Client: This site on an ImmA/IrrE family metallo-endopeptidase from Xanthomonadaceae mixes hydrophobic side chains with several arginines. How does a binder cover the greasy parts while accommodating the charges?

The target sequence is: MSTPEALLRSLGIDSPAGIDLETIAWTCGLDVRYSPLNGCDARIVGMGDRGVLTVNSAQGLARQRFSLAHELGHWQLHRGRLMLCRAEEIEGSVSEARGLEVDADHFAAALLMPRFLFEPAAAALNGRPPWAMAESLAGQFQTSLLATALRMIALDIWSGWLVCHTRTGRPFAFKAPAAEDLGRPPIAVDYRSGAFDIVHAGVEGVVSRQLAGDAWFAGAQRRIAIEHSRAYPPDRALTFVRLA

The starting minibinder, 74 residues long, is: MSEIDKFLELLQKAVDELPDEILKQDPLIRVKDLDGKPYVMVIIGNMIFVEPEEQFDEEINDIEINLKELAKKK

In silico complex, binder last:
């Protein structure tokens, strides 16, 4: 089994535009097709080392690319493991199945936004605000803005947090590996944050601020939080945040 | 189109015709290929695999799909 980056390197892919998912899938034994599907984003029908990967054409193009890469991850990593999970389904199967989905998501992210291409592209955008960087990278790699932002976190391009707030729901947050572990950001968005203006006052676009650190992390009142919040439909605010 | 590609395409059509209730059970379903050879279709989430029937020693669902008959449909 090749890692996503090893697979890309073995095919001589050296640019984001060169990431040809149909060709990559073909080298793995999969013929890719696009058609409407009911109830799923993509599906593989396989026998031995050959298969057909159908991508649900009723999705936007970035989502189609992710769905393809995600199922390719299952094909590359999990074919034997899926048969074993089926045999062991009496106990623990739900937890292991969730782990397999996480693995496929990580495979997809690394295939679409490999470190050896994504880091230099981000470095070339050094000095730009993080949401401007994310938009440029999303265009280069043909990925959704959210997937791109998450990759920036995963690769420590933003050495902080990405936090999603809604008006009424629980927030979710992702910490970069190199970021300080300051505990989870607060459930309620702080009045001082641009995220508050987005979710409660309907402000559109990007709001960037420097705040007392306790707006985001308990006990950090003597530090400065740097935040960049943006509207993300429907009714969400996505915030890149770190302590200075 | 290769024989495997045609086989896989017919399998995909057969899966589309199965009731969602059955697909959710992750069943083992008997399949006969275009030459009448017996296989078992294993459905796990969005992944569908076909293996020779003799590789299975567990109970197989009573449902059978005959690809030769399916290929005759218009």
């Amino acid at each position: 089994m090749s890692t996503p980056e090893a697979l890309l390197r073995s095919l001589g892919i050296d640019s984001p535009a060169g990431i040809d998912l149909e060709t990559i899938a073909w080298t793995c034994g999969l013929d890719v097709r696009y058609s409407p599907l009911n109830g799923c984003d993509a599906r593989i029908v396989g026998m031995g080392d050959r298969g057909v990967l159908t991508v649900n054409s009723a999705q936007g193009l970035a989502r189609q690319r992710f769905s393809l890469a995600h199922e390719l991850g299952h094909w590359q990593l999990h074919r034997g493991r899926l048969m074993l999970c089926r045999a062991e389904e009496i106990e623990g199967s739900v937890s292991e199945a969730r782990g397999l989905e996480v693995d496929a998501d990580h495979f997809a992210a690394a295939l679409l936004m490999p470190r050896f291409l994504f880091e230099p592209a981000a470095a070339a955008l050094n000095g730009r605000p993080p949401w401007a960087m994310a938009e440029s990278l999303a265009g280069q790699f043909q990925t959704s803005l959210l997937a791109t932002a998450l990759r920036m976190i995963a690769l420590d391009i933003w050495s902080g947090w990405l936090v999603c707030h809604t008006r009424t729901g629980r927030p979710f947050a992702f910490k970069a590996p190199a970021a300080e572990d300051l505990g989870r950001p607060p459930i309620a968005v702080d009045y001082r944050s641009g995220a508050f203006d987005i979710v409660h006052a309907g402000v559109e676009g990007v709001v960037s601020r420097q705040l007392a650190g306790d707006a985001w992390f308990a006990g950090a009142q003597r530090r400065i939080a740097i935040e960049h919040s943006r509207a993300y439909p429907p009714d969400r605010a996505l915030t890149f945040v770190r302590l200075a | 189109m290769s024989e495997i590609d045609k086989f896989l395409e017919l399998l995909q059509k057969a899966v589309d015709e199965l009731p969602d209730e059955i697909l959710k059970q992750d069943p083992l379903i008997r399949v006969k290929d275009l030459d009448g050879k017996p296989y078992v279709m294993v459905i796990i989430g969005n992944m569908i695999f076909v293996e020779p029937e003799e590789q299975f020693d567990e109970e197989i669902n009573d449902i059978e799909i005959n690809l030769k008959e399916l290929a005759k449909k218009k």

Consultant: We can compare each edit with the parent sequence, the best design so far. Every structure and effect on binding here comes from computation, not experiment.

Client: The first step is M47Y. Binder Met47, in strand 3, nestles against target Ile44, His74, Trp75 and Leu82.

Consultant: The modelled interface deteriorates, and no reliable pose emerges. The pocket probably suits a flexible methionine better than a rigid ring.

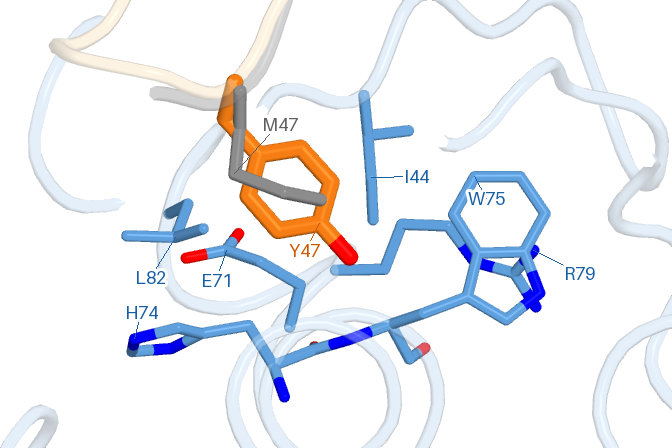
M47Y is shown with the old side chain in gray, the new in orange, and target residues including Ile44, His74 and Trp75 in blue. Throughout, dashed lines are the polar contacts of just the one model drawn; the text follows the consensus of the predictions, so the two can differ.

Client: What about D16Y? Binder Asp16, in helix 1, forms a salt bridge with target Arg43.

Consultant: It is predicted to be tolerated, without displacing the parent sequence. Tyrosine trades the bridge for packing against target Leu37, perhaps an even exchange, though other contacts shift too.

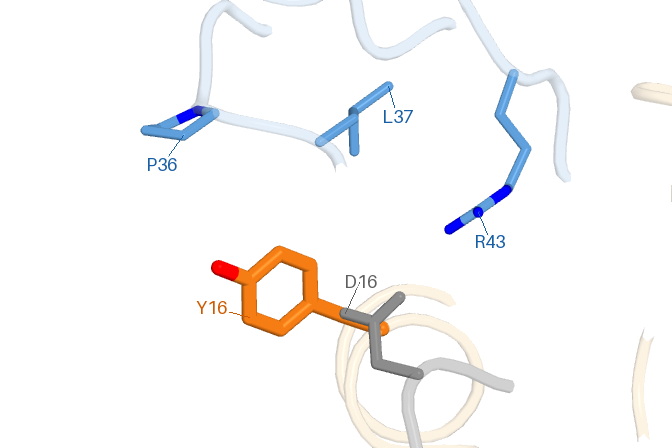
D16Y is shown with target Pro36, Leu37 and Arg43.

Client: And D16E, lengthening that same partner of target Arg43?

Consultant: The modelled interface holds level, so aspartate stays. Glutamate only grazes target Ser35 and Arg43, again suggesting that the bridge is dispensable.

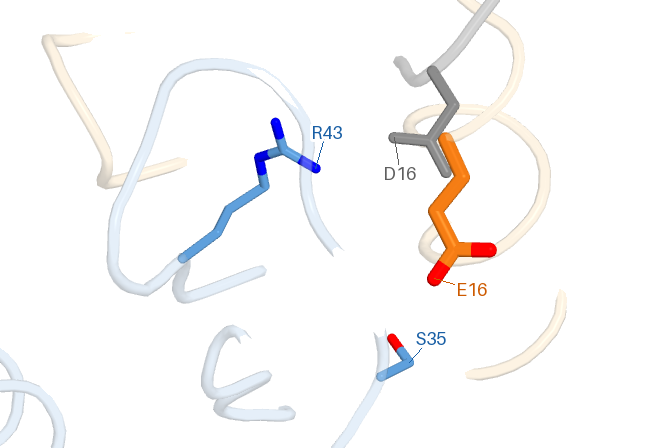
D16E appears beside target Ser35 and Arg43.

Client: Next is L28K. Binder Leu28, in strand 1, rests against target Arg86.

Consultant: This is expected to be a weaker binder. It has no trustworthy pose, but lysine's positive charge may be unwelcome beside the arginine.

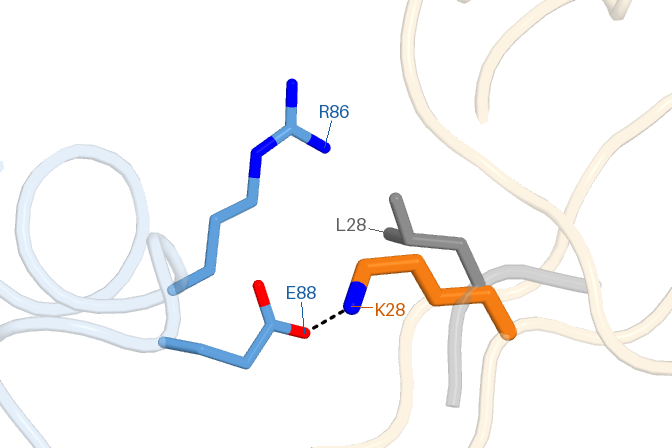
L28K is drawn with target Arg86 and Glu88.

Client: How does F49L fare? Binder Phe49, in strand 3, leans on target Arg79.

Consultant: The modelled interface improves, and F49L enters the parent sequence. Leucine contacts target Gly46 and Met83, while binder Met47 picks up target Arg79. The smaller, still hydrophobic side chain may let the strand settle more snugly.

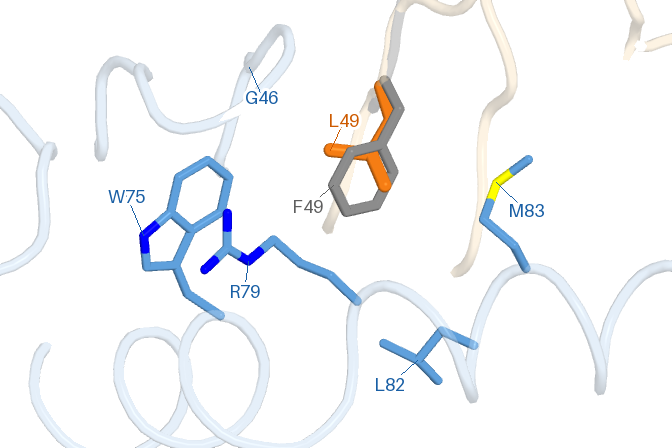
F49L is shown among target Gly46, Arg79 and Met83.

Client: What of L28S, replacing the binder leucine that lies against target Arg86?

Consultant: It is predicted to be damaging. Serine hydrogen-bonds to that arginine, but binder Glu58 loses its salt bridge to it, and some packing elsewhere disappears. The new bond apparently cannot repay the loss of leucine's nonpolar bulk.

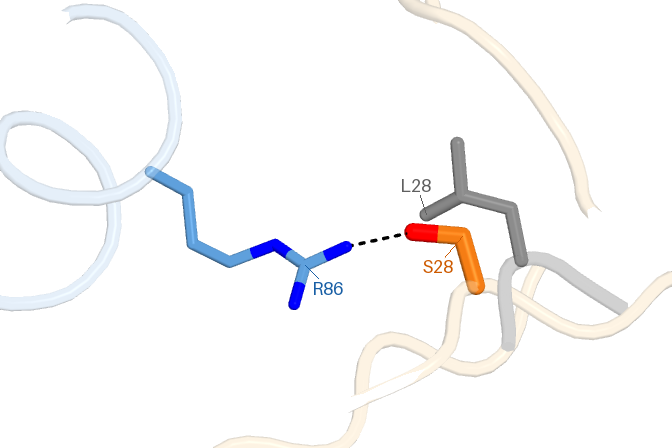
L28S appears with target Arg86.

Client: Then comes L11W. Binder Leu11, in helix 1, touches target Val45.

Consultant: A weaker binder is expected. Tryptophan meets target Met47 instead, and binder Ile4 loses contact with target Met47 and Arg50. The large ring may crowd the helix out of position.

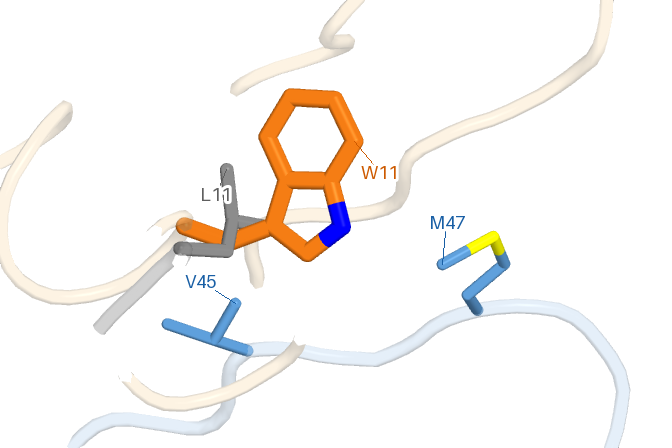
L11W is drawn with target Val45 and Met47.

Client: How about L28K in the parent sequence carrying F49L, where binder Leu28 still contacts target Arg86?

Consultant: The modelled interface deteriorates sharply, with no dependable pose. Repulsion remains plausible, but uncharged serine also fares poorly, so lost hydrophobic packing is the likelier shared cause.

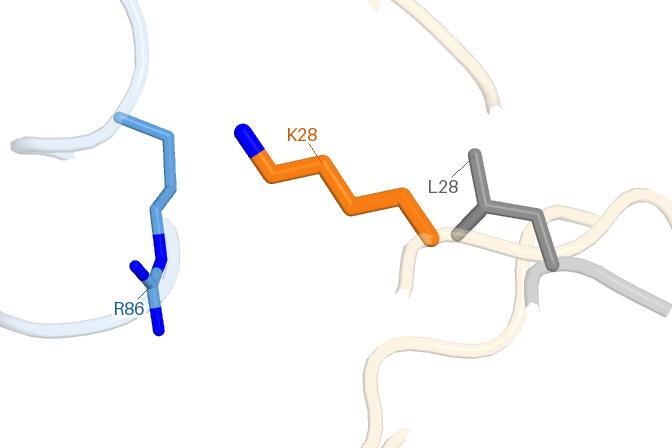
L28K is shown beside target Arg86.

Client: The next step pairs N46K with V50M. Binder Asn46, in a loop, hydrogen-bonds to target Glu71 and the backbone of target Ala42, and pairs backbones with target Ile44. Binder Val50, in strand 3, pairs backbones with target Gly46 and touches target Met47.

Consultant: Together they are predicted to be severely damaging. The binder cannot be placed with confidence. Either edit might disturb the strand pairing, and this step cannot separate them.

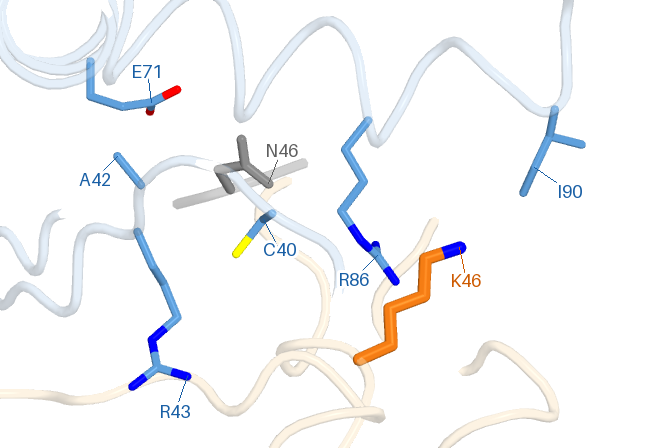
N46K is laid onto the earlier design's pose near target Ala42, Arg43 and Glu71.

Client: And N46Q alone, at the binder asparagine bonded to target Ala42, Ile44 and Glu71?

Consultant: This is expected to be a much weaker binder, again lacking a reliable pose. Glutamine keeps the amide but adds a carbon, which might misplace its hydrogen-bonding groups.

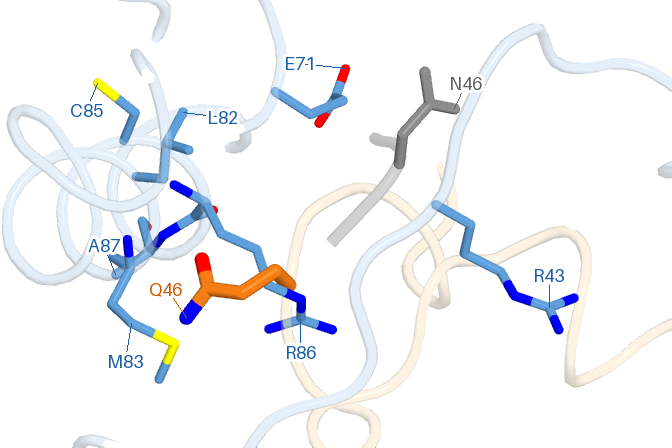
N46Q is overlaid on the earlier design's pose with target Arg43, Glu71 and Arg86.

Client: What does I48Q do? Binder Ile48, in strand 3, lies against target Arg43 and Val45 and pairs backbones with target Ile44 and Gly46.

Consultant: The modelled interface deteriorates greatly, leaving no convincing pose. Isoleucine is hydrophobic and, being branched next to the backbone, favors strands. Glutamine probably gives up both the packing and that support.

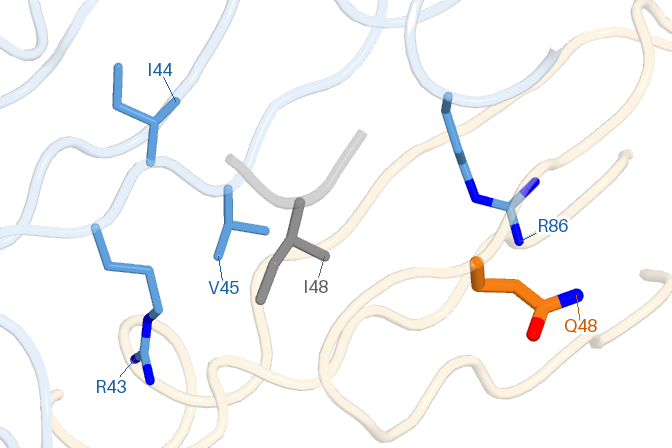
I48Q is superimposed on the earlier design's pose beside target Arg43, Ile44 and Val45.

Client: Now take I4D with N46E. Binder Ile4, in helix 1, contacts target Met47 and Arg50, while binder Asn46 bonds to target Ala42, Ile44 and Glu71.

Consultant: The pair is predicted to be tolerated, and the parent sequence stands. Binder Asp4 makes no lasting contact. Binder Glu46 keeps the backbone bond to target Ile44 and touches target Cys40, despite the like charge of target Glu71 nearby. New helix contacts, including a salt bridge from binder Asp16 to target Arg33, may compensate. Since glutamate is as long as glutamine, length alone cannot explain N46Q.

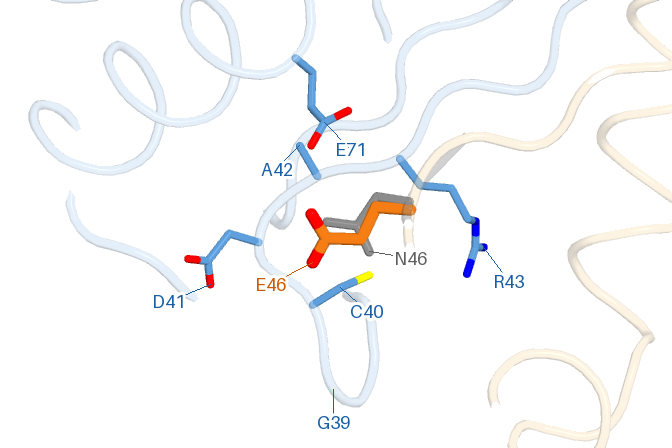
N46E is shown with target Cys40, Ala42 and Glu71.

Client: What about E58Q? Binder Glu58, in a loop, forms a salt bridge with target Arg86.

Consultant: It is predicted to be advantageous and joins the parent sequence. Glutamine hydrogen-bonds to the backbone of target Arg86 and rests against target Glu89, while binder Phe56 gains target Ala87. A neutral amide probably sits more comfortably beside that target glutamate.

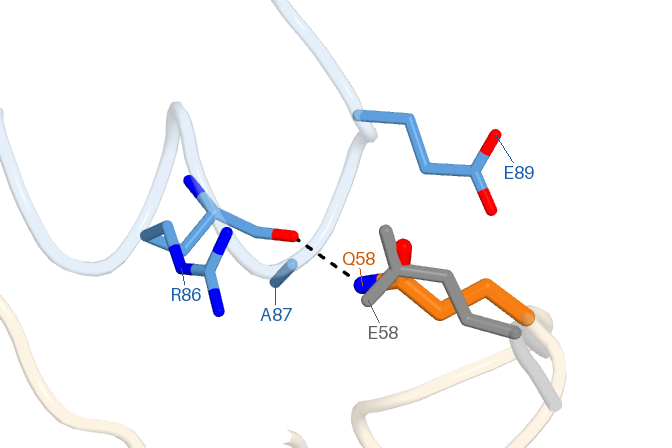
E58Q appears with target Arg86, Ala87 and Glu89.

Client: Next is M47F. Binder Met47 now touches target Ile44, His74, Trp75 and Arg79.

Consultant: A far weaker binder is expected, and no credible pose appears. Phenylalanine lacks tyrosine's hydroxyl, so the ring itself seems to be the trouble in this pocket.

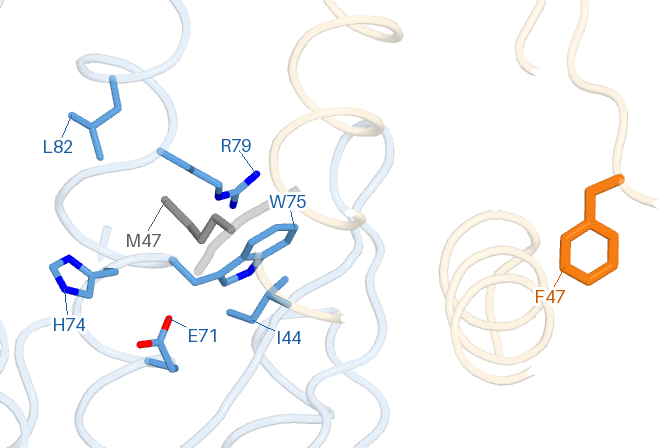
M47F is laid onto the earlier design's pose among target Ile44, His74 and Trp75.

Client: And V50I? Binder Val50 has its backbone bond to target Gly46 and its contact with target Met47.

Consultant: The modelled interface deteriorates markedly. Isoleucine keeps both interactions, so the contacts do not explain the result.

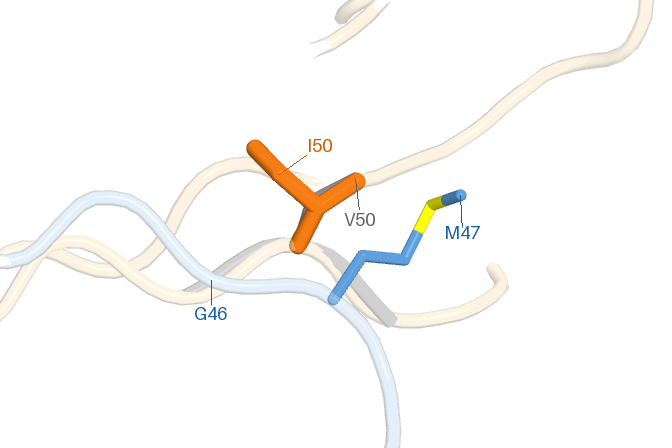
V50I is drawn with target Gly46 and Met47.

Client: How about D26E with P27L? Binder Asp26, in a loop, makes a backbone hydrogen bond with target Arg86, which binder Pro27, in strand 1, just brushes.

Consultant: This is expected to be a stronger binder, and both edits are carried forward. Binder Glu26 only skims target Ile90, and binder Leu27 has no persistent target contact. Binder Gln58 gains target Ala87, but other contacts vanish, including the bond from binder Asn46 to target Glu71. The benefit might lie in the binder's own backbone shape, and neither edit can be credited alone.

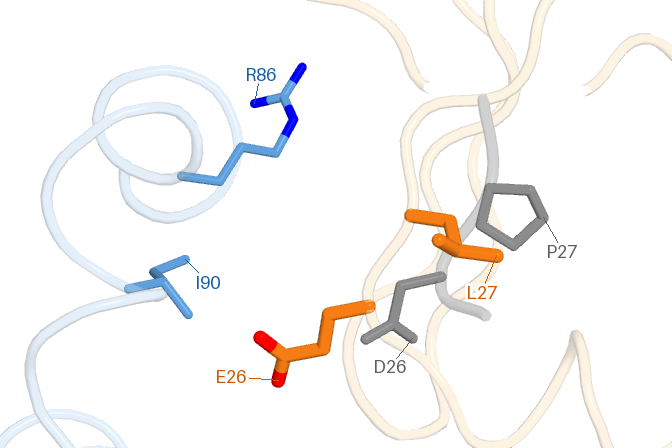
D26E and P27L are shown with target Arg86 and Ile90.

Client: What happens with I44N? Binder Ile44, in strand 2, sits against target Leu82.

Consultant: It is predicted to be highly damaging, and the pose is uncertain. A polar amide is probably a poor partner for that leucine and may also unsettle the strand.

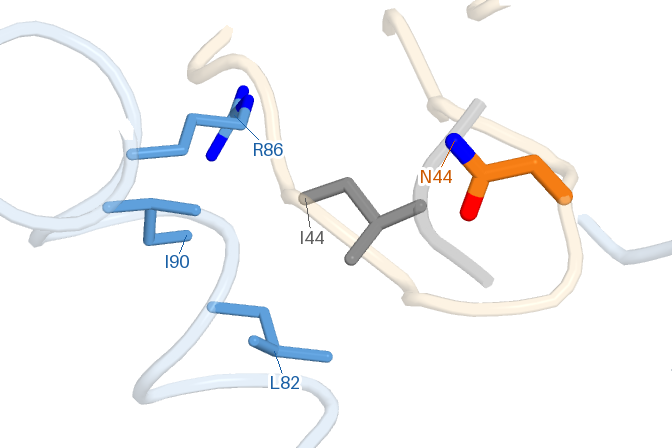
I44N is overlaid on the earlier design's pose near target Leu82, Arg86 and Ile90.

Client: Which design is best overall?

Consultant: The one carrying D26E, P27L, F49L and E58Q. It has a confidently modelled interface and is expected to be a much stronger binder than the start.

Its sequence is: MSEIDKFLELLQKAVDELPDEILKQELLIRVKDLDGKPYVMVIIGNMILVEPEEQFDQEINDIEINLKELAKKK

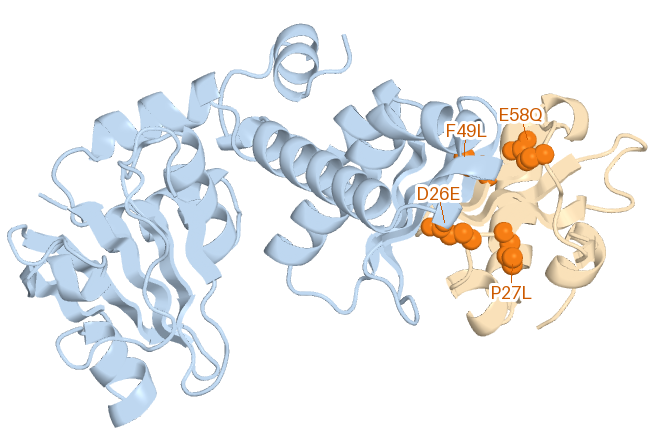
The final complex shows the target in pale blue and the binder in pale orange, with side chains that differ from the start as orange spheres.

Client: So what does this target want from a binder?

Consultant: The predictions favor backbone pairing from binder positions 46, 48 and 50 to target Ile44 and Gly46, surrounded by closely fitted hydrophobic side chains. On the binder, that means flexible Met47 against target His74 and Trp75, Ile48 and Leu11 over target Val45, Leu49 beside target Met83, and Ile44 on target Leu82. Near target Arg86, they favor leucine at binder position 28 and neutral glutamine at 58, with Glu26 and Leu27 as a pair. Binder position 16 is more forgiving.

They disfavor aromatic rings at binder positions 11, 47 and 49, polar replacements at 28, 44 and 48, and even isoleucine for valine at 50. Asparagine is the safest predicted choice at binder position 46, where glutamate appears tolerable but is seen only alongside I4D.